Scientist: The starting design is a nanobody against the serine-protein kinase RsbW from Sporomusa, with both chains numbered sequentially.

Target: MVKKQMILKNNLDELEKLSANLEEFFEENDIAPKILFQVNLVLDELVTNIISYAYPDGLVHEMLIEISFADSTINLTVSDDGVAFDPTTIPEPDLNQSAEERELGGLGIYFVRQNMDCMEYQRLDGRNILFLQKVVGS

Starting nanobody: EVQLQASGGGLVQPGGSLRLSCAASGITSRIGYVSWYRQAPGKQREVVATILRGGVTNYQDSVEGRFTISRDMAKNTVYLQMNSLKPEDTAVYFCNARISYFSSEEYWGQGTQVTVSS

Predicted structure:
């Protein structure tokens, strides 16, 4: 099992740091570029949500992101100490288009659900913890 | 608000090249990612290429290796370099910018026509 932990401040400029760390992790583990794009996009949406809603006090906070790879499976944990928010409760958007036609144009939690094989939320010890899993084919 | 201006379309021969530009103005700091879409006559609009805020890119299989999406942060402009153009690349090309948090807020540029004729 290969594992990487990232600490990001609640600032949109930190998304560049996220991307750099993901690129390094994916290269080290020979994981396909299309999977990198999907995971990066999912994490961008989740981190942006935390930055937008979790910290109404306007102060500097840190988010913890952990990625691991084992048995052809990517495991992600995203945690923050902000206000409690379960993204798995967000309603699905209008689906008058196919998911493939909207893959890159219809982002948000719906896109996260469509691109990850597992998404589970818990609130523990004052932290939101979102667990995600993606099985990487072949 | 964000406003997008797409340009650079034109008529080229098969095997030729074009570079499309998508200049963004307004409150551009909120843009999470930019995509190029295309729509051929009688077909649905489809995504061609996307660049994320952190610089990671993705391409439709039919254009990978021929098209390159890039950006100039100082000019708030995203480019689509199109090489080895084929007649099936003929379409109106649109740029699209999306805000990078949980919303469906997006902005579209005007279309620019690309015609590849033998």
């Amino acid at each position: 099992m290969v594992k990487k932990q990232m600490i990001l401040k609640n600032n949109l400029d930190e998304l560049e740091k996220l991307s750099a760390n993901l690129e390094e992790f994916f290269e080290e583990n020979d994981i396909a570029p299309k999977i990198l794009f999907q995971v990066n996009l999912v994490l961008d949406e989740l981190v942006t949500n935390i930055i937008s809603y979790a910290y109404p006090d306007g102060l500097v906070h840190e988010m913890l992101i952990e990625i691991s790879f084992a048995d052809s499976t990517i495991n992600l944990t995203v945690s923050d100490d902000g206000v409690a928010f379960d993204p798995t409760t967000i309603p699905e958007p209008d689906l008058n288009q196919s998911a493939e036609e909207r893959e890159l144009g219809g982002l948000g939690i719906y896109f996260v659900r469509q691109n990850m094989d597992c998404m589970e939320y818990q609130r523990l010890d004052g932290r939101n913890i979102l667990f995600l899993q993606k099985v990487v084919g072949s | 608000e964000v406003q997008l201006q797409a340009s650079g379309g034109g008529l080229v021969q098969p095997g030729g090249s074009l570079r499309l530009s998508c200049a963004a103005s307004g409150i551009t700091s909120r843009i999470g990612y930019v995509s190029w879409y295309r729509q051929a006559p009688g077909k649905q609009r489809e995504v061609v290429a996307t660049i994320l805020r952190g610089g990671v890119t993705n391409y439709q299989d039919s254009v990978e290796g021929r098209f390159t999406i890039s950006r100039d942060m100082a000019k708030n402009t995203v480019y689509l370099q199109m090489n080895s153009l084929k007649p099936e690349d003929t379409a109106v090309y649109f740029c699209n910018a999306r805000i990078s948090y949980f919303s469906s807020e997006e902005y579209w540029g005007q279309g620019t026509q690309v015609t590849v004729s033998s």

How does it sit?

Colleague: Mostly against helices. In the binder's CDR2, T50, L52, V56 and N58 surround target F37, while R53 meets target L15. Framework D61 forms a salt bridge with target K34. In CDR3, Y101 lies against target T48, and F102 against target E45, N49 and G108. All structures and outcomes here are computed predictions, not assay measurements.

Scientist: The first trial changes the binder's R to Y at position 53 and F to T at position 102, the residues meeting target L15 and the E45 patch. What happens?

Colleague: Predicted binding is improved, making this the best design so far. Binder Y53 keeps the contact with target L15, while T102 only grazes the target's own Y53. These contacts don't explain the gain.

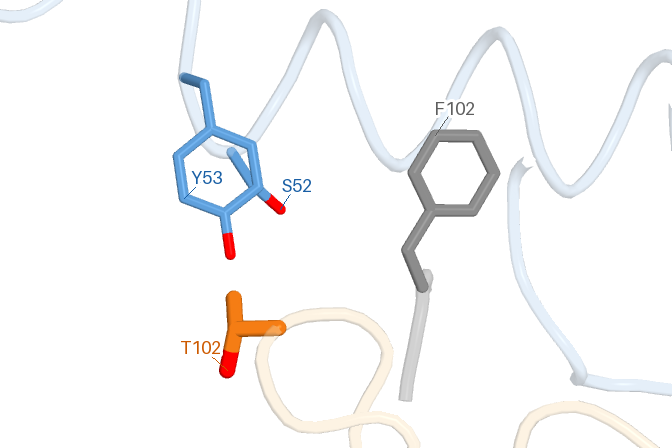
F to T at position 102 near target S52 and Y53, with the old side chain gray, the new one orange and target residues blue. Dashes in these pictures mark polar contacts in a single prediction; the discussion ignores those that don't recur across predictions.

Scientist: Next come Y to R at position 33, G to N at position 54 and Y to N at position 101. Y33, in CDR1, rests on target L41; G54 grazes target L15, E16 and S19, and Y101 brushes target T48.

Colleague: The modelled interaction gets much weaker, with no reliable placement of the binder. Arginine may suit the hydrophobic target L41 poorly, but any of the mutations could contribute.

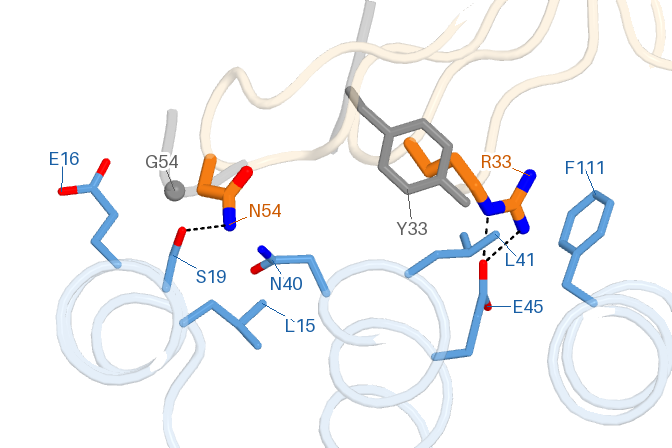
Y to R at position 33 and G to N at position 54, with target L15, E16, S19 and L41.

Scientist: What about L to I at position 52 and G to T at position 54? L52 nestles against target F37, N40 and L41, and G54 skims the target's L15 helix.

Colleague: That pair is predicted to be very harmful, and the pose becomes uncertain. Both new side chains branch close to the backbone, which may crowd this turn.

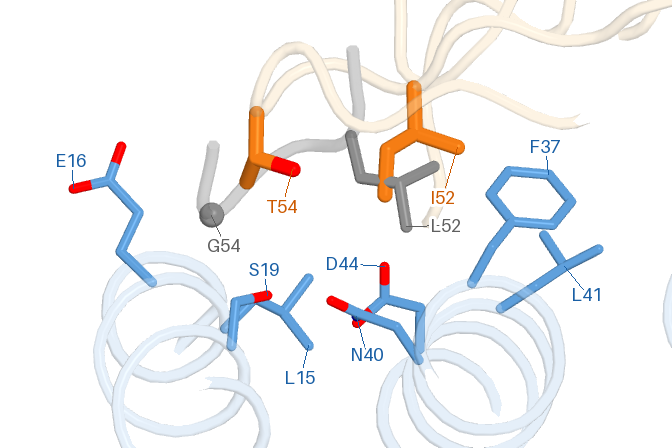
L to I at position 52 and G to T at position 54, with target L15, F37, N40 and L41.

Scientist: Now R to K at position 30, Y to R at position 33 and N to D at position 58. R30 pairs with target E16, Y33 covers target L41, and N58 touches target F37 and hydrogen-bonds to target K34.

Colleague: Predicted binding is greatly reduced. R33 and D58 form salt bridges with target E45 and K34, respectively, but K30 has no stable contact. The binder shifts, and V56 leaves target E23 and L36. The new charge pairs apparently cannot repay those losses.

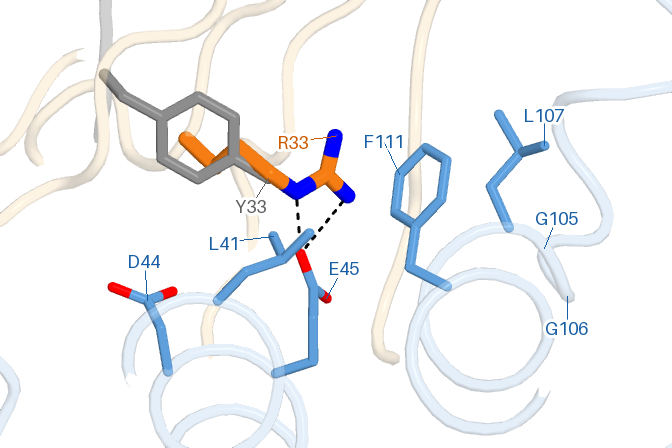
Y to R at position 33, with target L41, E45 and F111.

Scientist: And L to F at position 52, G to D at position 54 and S to P at position 104? L52 sits by target F37, G54 near target E16, and S104 has no lasting contact.

Colleague: Together they are predicted to diminish binding sharply, leaving no dependable pose. Aspartate might repel target E16, or the ring might be too bulky.

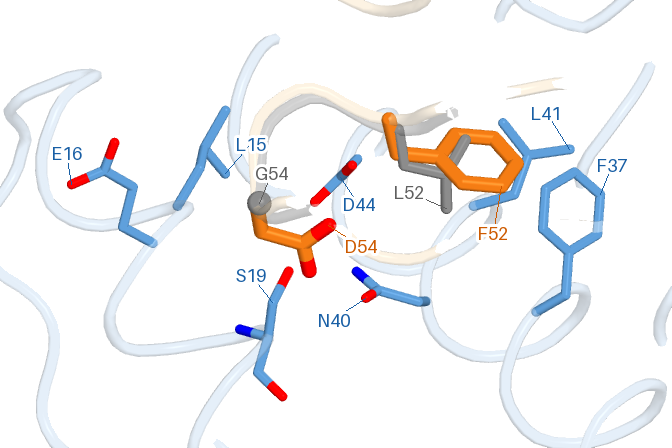
L to F at position 52 and G to D at position 54, overlaid on the earlier pose, with target E16, F37 and L41.

Scientist: Then there is S to T at position 35, T to D at position 50 and R to A at position 98. S35 makes no consistent contact, T50 leans on target F37, and R98 brushes target G106 and L107.

Colleague: The modelled interaction is far weaker, and the binder's position is unresolved. Burying a negative charge against target F37 is a plausible cause.

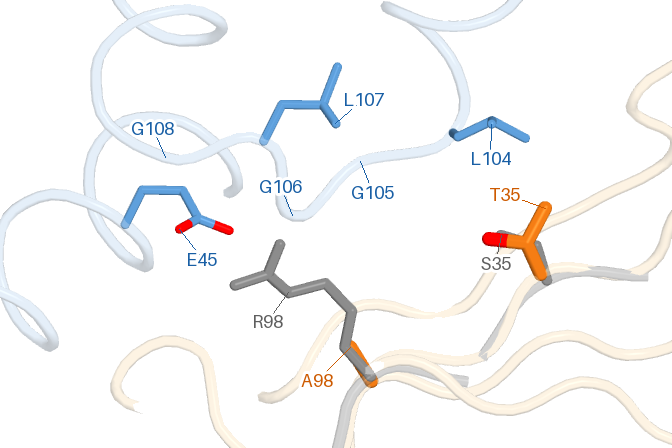
R to A at position 98 and S to T at position 35, overlaid on the earlier pose, with target G106 and L107.

Scientist: What of Y to G at position 101, T to F at position 102 and S to G at position 104? Y101 and T102 lightly touch target T48 and Y53, respectively, and S104 holds nothing.

Colleague: These are predicted to boost binding, and they join the best design so far. G101 hydrogen-bonds through its backbone to target E45, F102 settles against target N49 and Y53, and G104 skims target L107. The glycines may let the loop seat its restored ring differently.

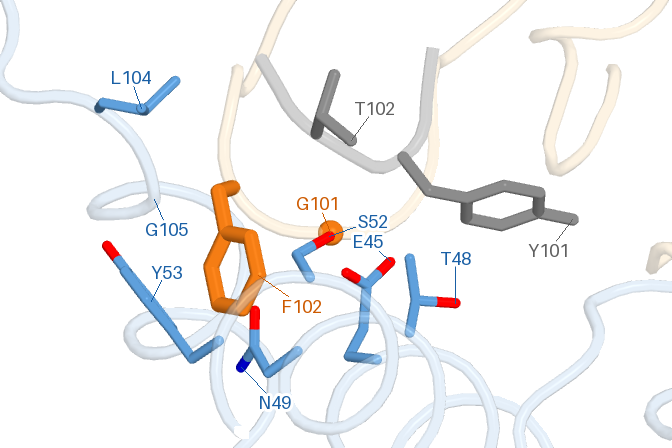
T to F at position 102 and Y to G at position 101, with target E45, T48, N49 and Y53.

Scientist: Next are Y to R at position 53, R to A at position 98 and S to G at position 100. Binder Y53 lies on target L15 and E16, R98 now on target F111, and S100 on target T48.

Colleague: Predicted binding is improved, so all three carry forward. R53 lies along target L12 and L15, hydrogen-bonds to the L12 backbone and forms a salt bridge with target D13. A98 has no regular contact, and G100 grazes target E45 and T48. The arginine's polar bonds may help, though it made none at the start, so the remodelled CDR3 could matter too.

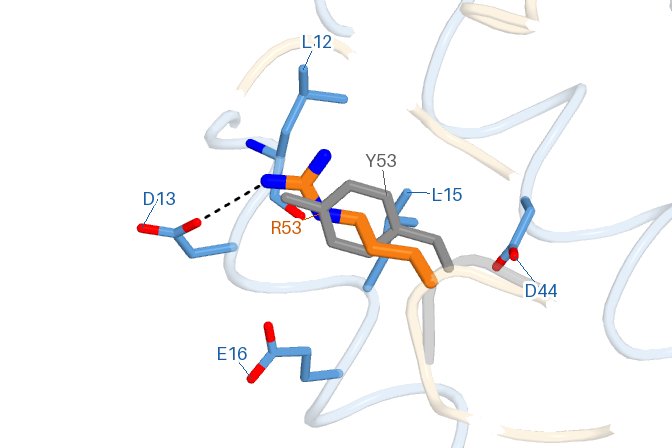
Y to R at position 53, with target L12, D13, L15 and E16.

Scientist: How about R to W at position 53, N to I at position 58 and S to M at position 103? R53 pairs with target D13, N58 rests on target F37, and S103 brushes target Y53.

Colleague: The set is predicted to be very harmful, with no trustworthy pose. Tryptophan cannot keep the salt bridge, which may be part of the cost.

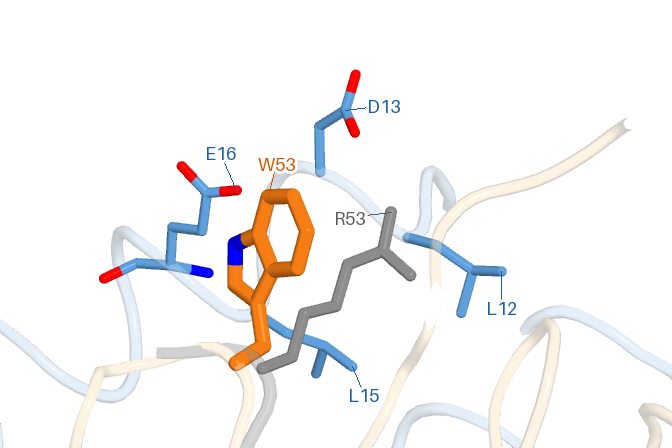
R to W at position 53, overlaid on the earlier pose, with target L12, D13 and L15.

Scientist: Take Y to G at position 33 and G to A at position 101. Y33 covers target L41, and both residues now hydrogen-bond to target E45.

Colleague: The modelled interaction gets much weaker, and the placement is uncertain. Removing the tyrosine sacrifices its ring and hydroxyl, while even a methyl group might crowd position 101.

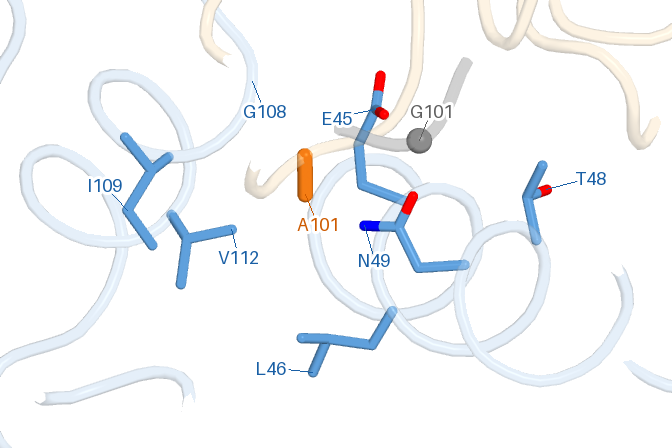
G to A at position 101, with target E45, T48 and N49.

Scientist: And N to T at position 58, I to V at position 99 and G to K at position 101? In order, the old residues touch target F37, graze target T48 and bond to target E45.

Colleague: Predicted binding is sharply reduced, without a settled pose. Lysine could in principle pair with target E45, but this close-fitting loop may have little room for it.

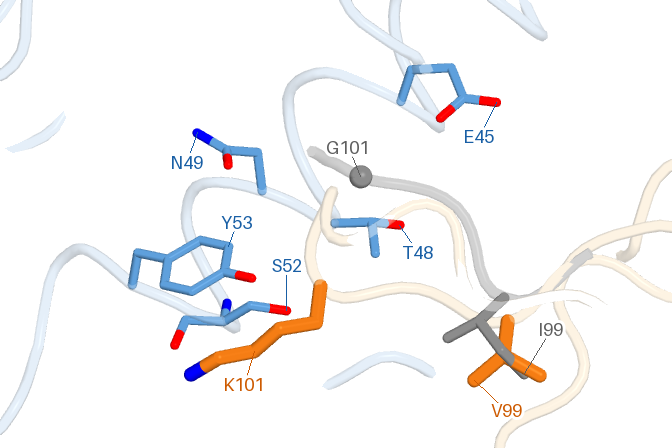
G to K at position 101 and I to V at position 99, overlaid on the earlier pose, with target E45, T48 and N49.

Scientist: Now Y to D at position 33, R to G at position 53 and S to Y at position 103. Y33 bonds to target E45, R53 to target D13, and S103 skims target Y53.

Colleague: They are predicted to diminish binding greatly, and no convincing arrangement emerges. Aspartate probably repels target E45, and glycine gives up the arginine's side-chain contacts.

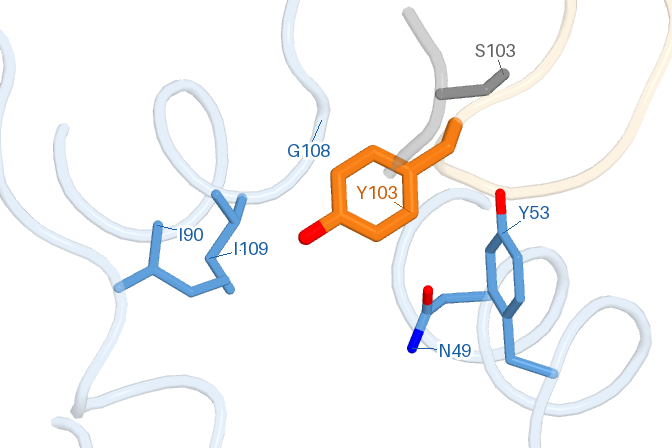
S to Y at position 103, overlaid on the earlier pose, with target N49, Y53 and I90.

Scientist: What follows from Y to R at position 33, R to Y at position 53 and V to Y at position 56? Y33 meets target L41 and E45, R53 target L12, D13 and L15, and V56 target E23, L36 and F37.

Colleague: The modelled interaction becomes far weaker. R33 forms a salt bridge with target E45, and Y56 also reaches target N40. But the pose shifts, binder Y53 lacks the pairing with target D13, and G101 loses its bond to target E45. The added contacts seem to come at the expense of the earlier fit.

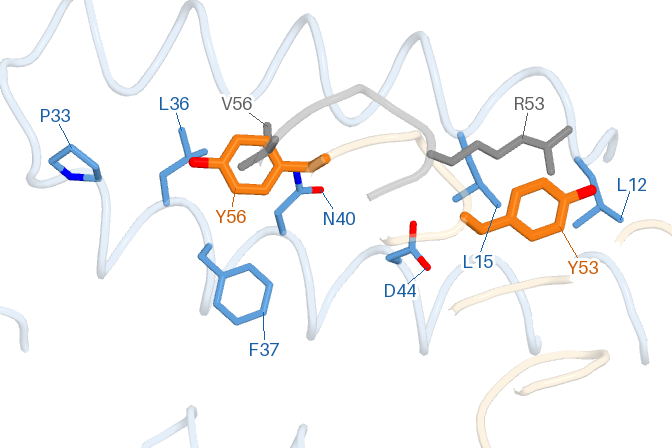
V to Y at position 56 and R to Y at position 53, with target L15, L36, F37 and N40.

Scientist: Consider V to T at position 56, I to G at position 99 and F to L at position 102. V56 lies by target L36 and F37, I99 brushes target T48, and F102 now sits among target N49, F85, P87, I90 and I109.

Colleague: This is predicted to be harmful. T56 hydrogen-bonds to target N40 but leaves target E23 and L36, and G99 grazes target E45. L102 bonds backbone to backbone with target I109 but misses target F85 and P87, so it may fill that pocket less well. Y33 and R53 also lose their polar bonds.

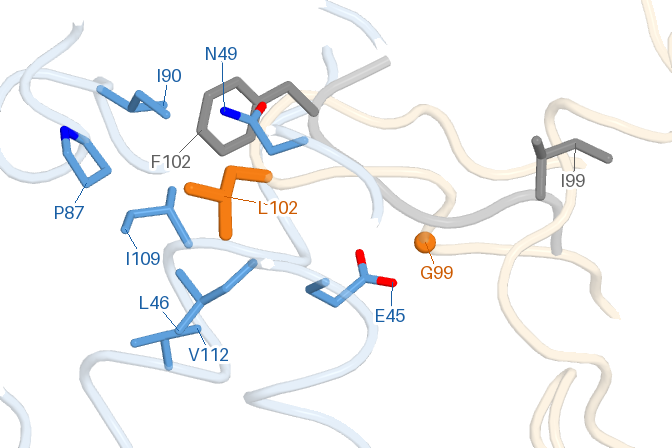
F to L at position 102 and I to G at position 99, with target E45, P87, I90 and I109.

Scientist: Then L to A at position 52, F to W at position 102 and G to K at position 104? L52 sits by target F37, F102 in that pocket, and G104 near target G105 and G106.

Colleague: Predicted binding is greatly reduced, and the pose is unreliable. Alanine likely leaves a gap, while tryptophan may overfill the pocket.

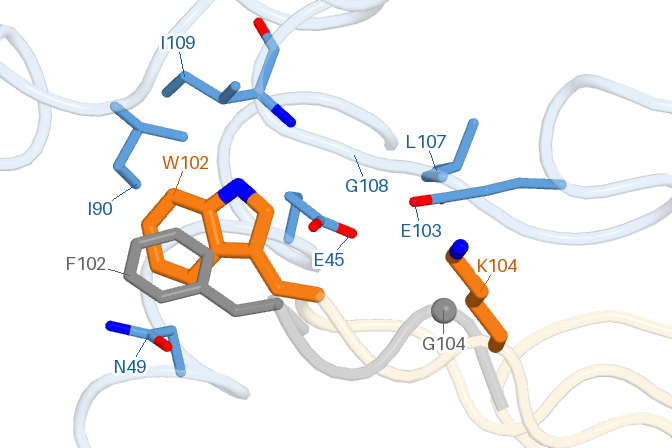
F to W at position 102 and G to K at position 104, with target N49, I90, L107 and I109.

Scientist: What about G to S at position 100, G to Y at position 101 and F to L at position 102? G100 grazes target E45, G101 bonds to it, and F102 occupies the pocket.

Colleague: The modelled interaction gets much weaker. All three new residues hydrogen-bond to target E45, and Y101 also bonds to the backbone of target G108. Yet L102 misses target F85, P87 and I90, suggesting that filling the pocket matters more than extra hydrogen bonds.

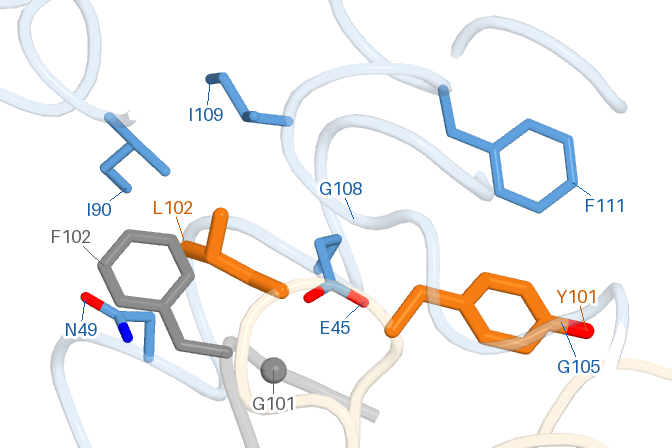
F to L at position 102 and G to Y at position 101, with target E45, I90, G108 and I109.

Scientist: Next, G to K at position 100, G to N at position 101 and G to S at position 104. G100 and G101 lie at target E45, and G104 skims target G105 and G106.

Colleague: These are predicted to be very harmful. K100 leans on target T48, S104 brushes target L107, and N101 only grazes target E45 and N49. Y33 and R53 lose their polar bonds, so the added side chains may disturb the fit beyond CDR3.

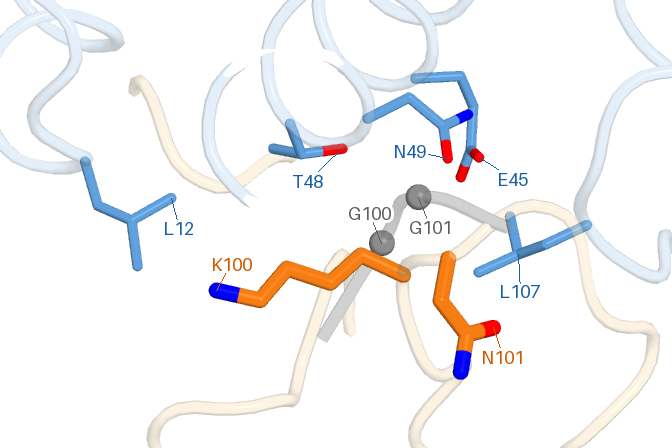
G to N at position 101 and G to K at position 100, with target E45, T48 and N49.

Scientist: And L to V at position 52, R to Y at position 53 and S to T at position 103? L52 spans target F37, N40 and L41, R53 pairs with target D13, and S103 brushes target Y53.

Colleague: The combination is predicted to diminish binding sharply. V52 retains only target F37, probably being too short. Binder Y53 trades the salt bridge for a hydrogen bond to target D13, T103 still grazes target Y53, and Y33 loses its bond to target E45.

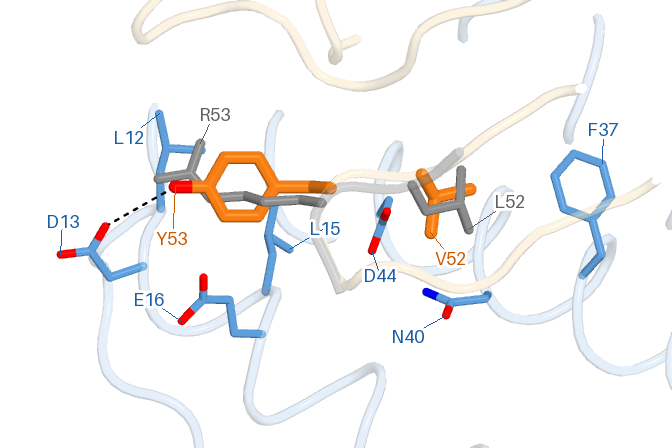
R to Y at position 53 and L to V at position 52, with target D13, L15, F37 and N40.

Scientist: Which design is best overall?

Colleague: The one from the eighth trial, with a confidently modelled interface and predicted binding far better than the start. Its net mutations are R to A at position 98, S to G at position 100, Y to G at position 101 and S to G at position 104.

Final nanobody: EVQLQASGGGLVQPGGSLRLSCAASGITSRIGYVSWYRQAPGKQREVVATILRGGVTNYQDSVEGRFTISRDMAKNTVYLQMNSLKPEDTAVYFCNAAIGGFSGEEYWGQGTQVTVSS

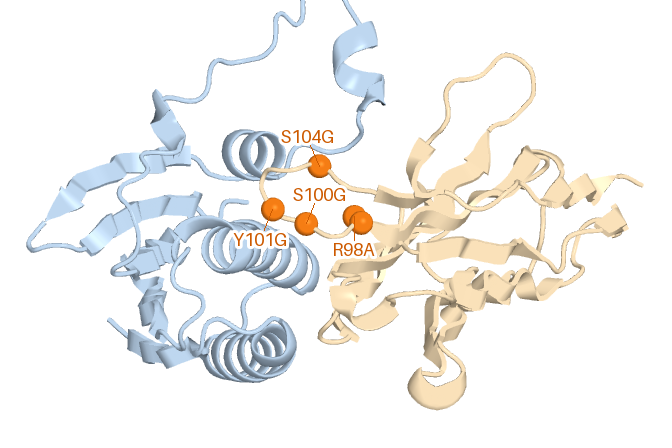
The whole final complex, target pale blue and binder pale orange, with side chains that differ from the start as orange spheres.

Scientist: So what does this target want from a binder?

Colleague: The predictions favor a snug, largely hydrophobic cluster around target F37, made by binder T50, L52, V56 and N58. They favor tyrosine at 33 to cover target L41 and bond to target E45, arginine at 53 for target D13, and D61 opposite target K34. In CDR3, they favor glycines at 100, 101 and 104, with phenylalanine at 102 reaching target F85, P87, I90 and I109.

They argue against resizing L52 or F102, replacing Y33 with a charged residue, and adding side chains at 54 or back onto the CDR3 glycines. Since the mutations always come in groups, each single preference remains an inference. Across the trials, the predictions favor preserving the overall fit over gaining a salt bridge or hydrogen bond that displaces it.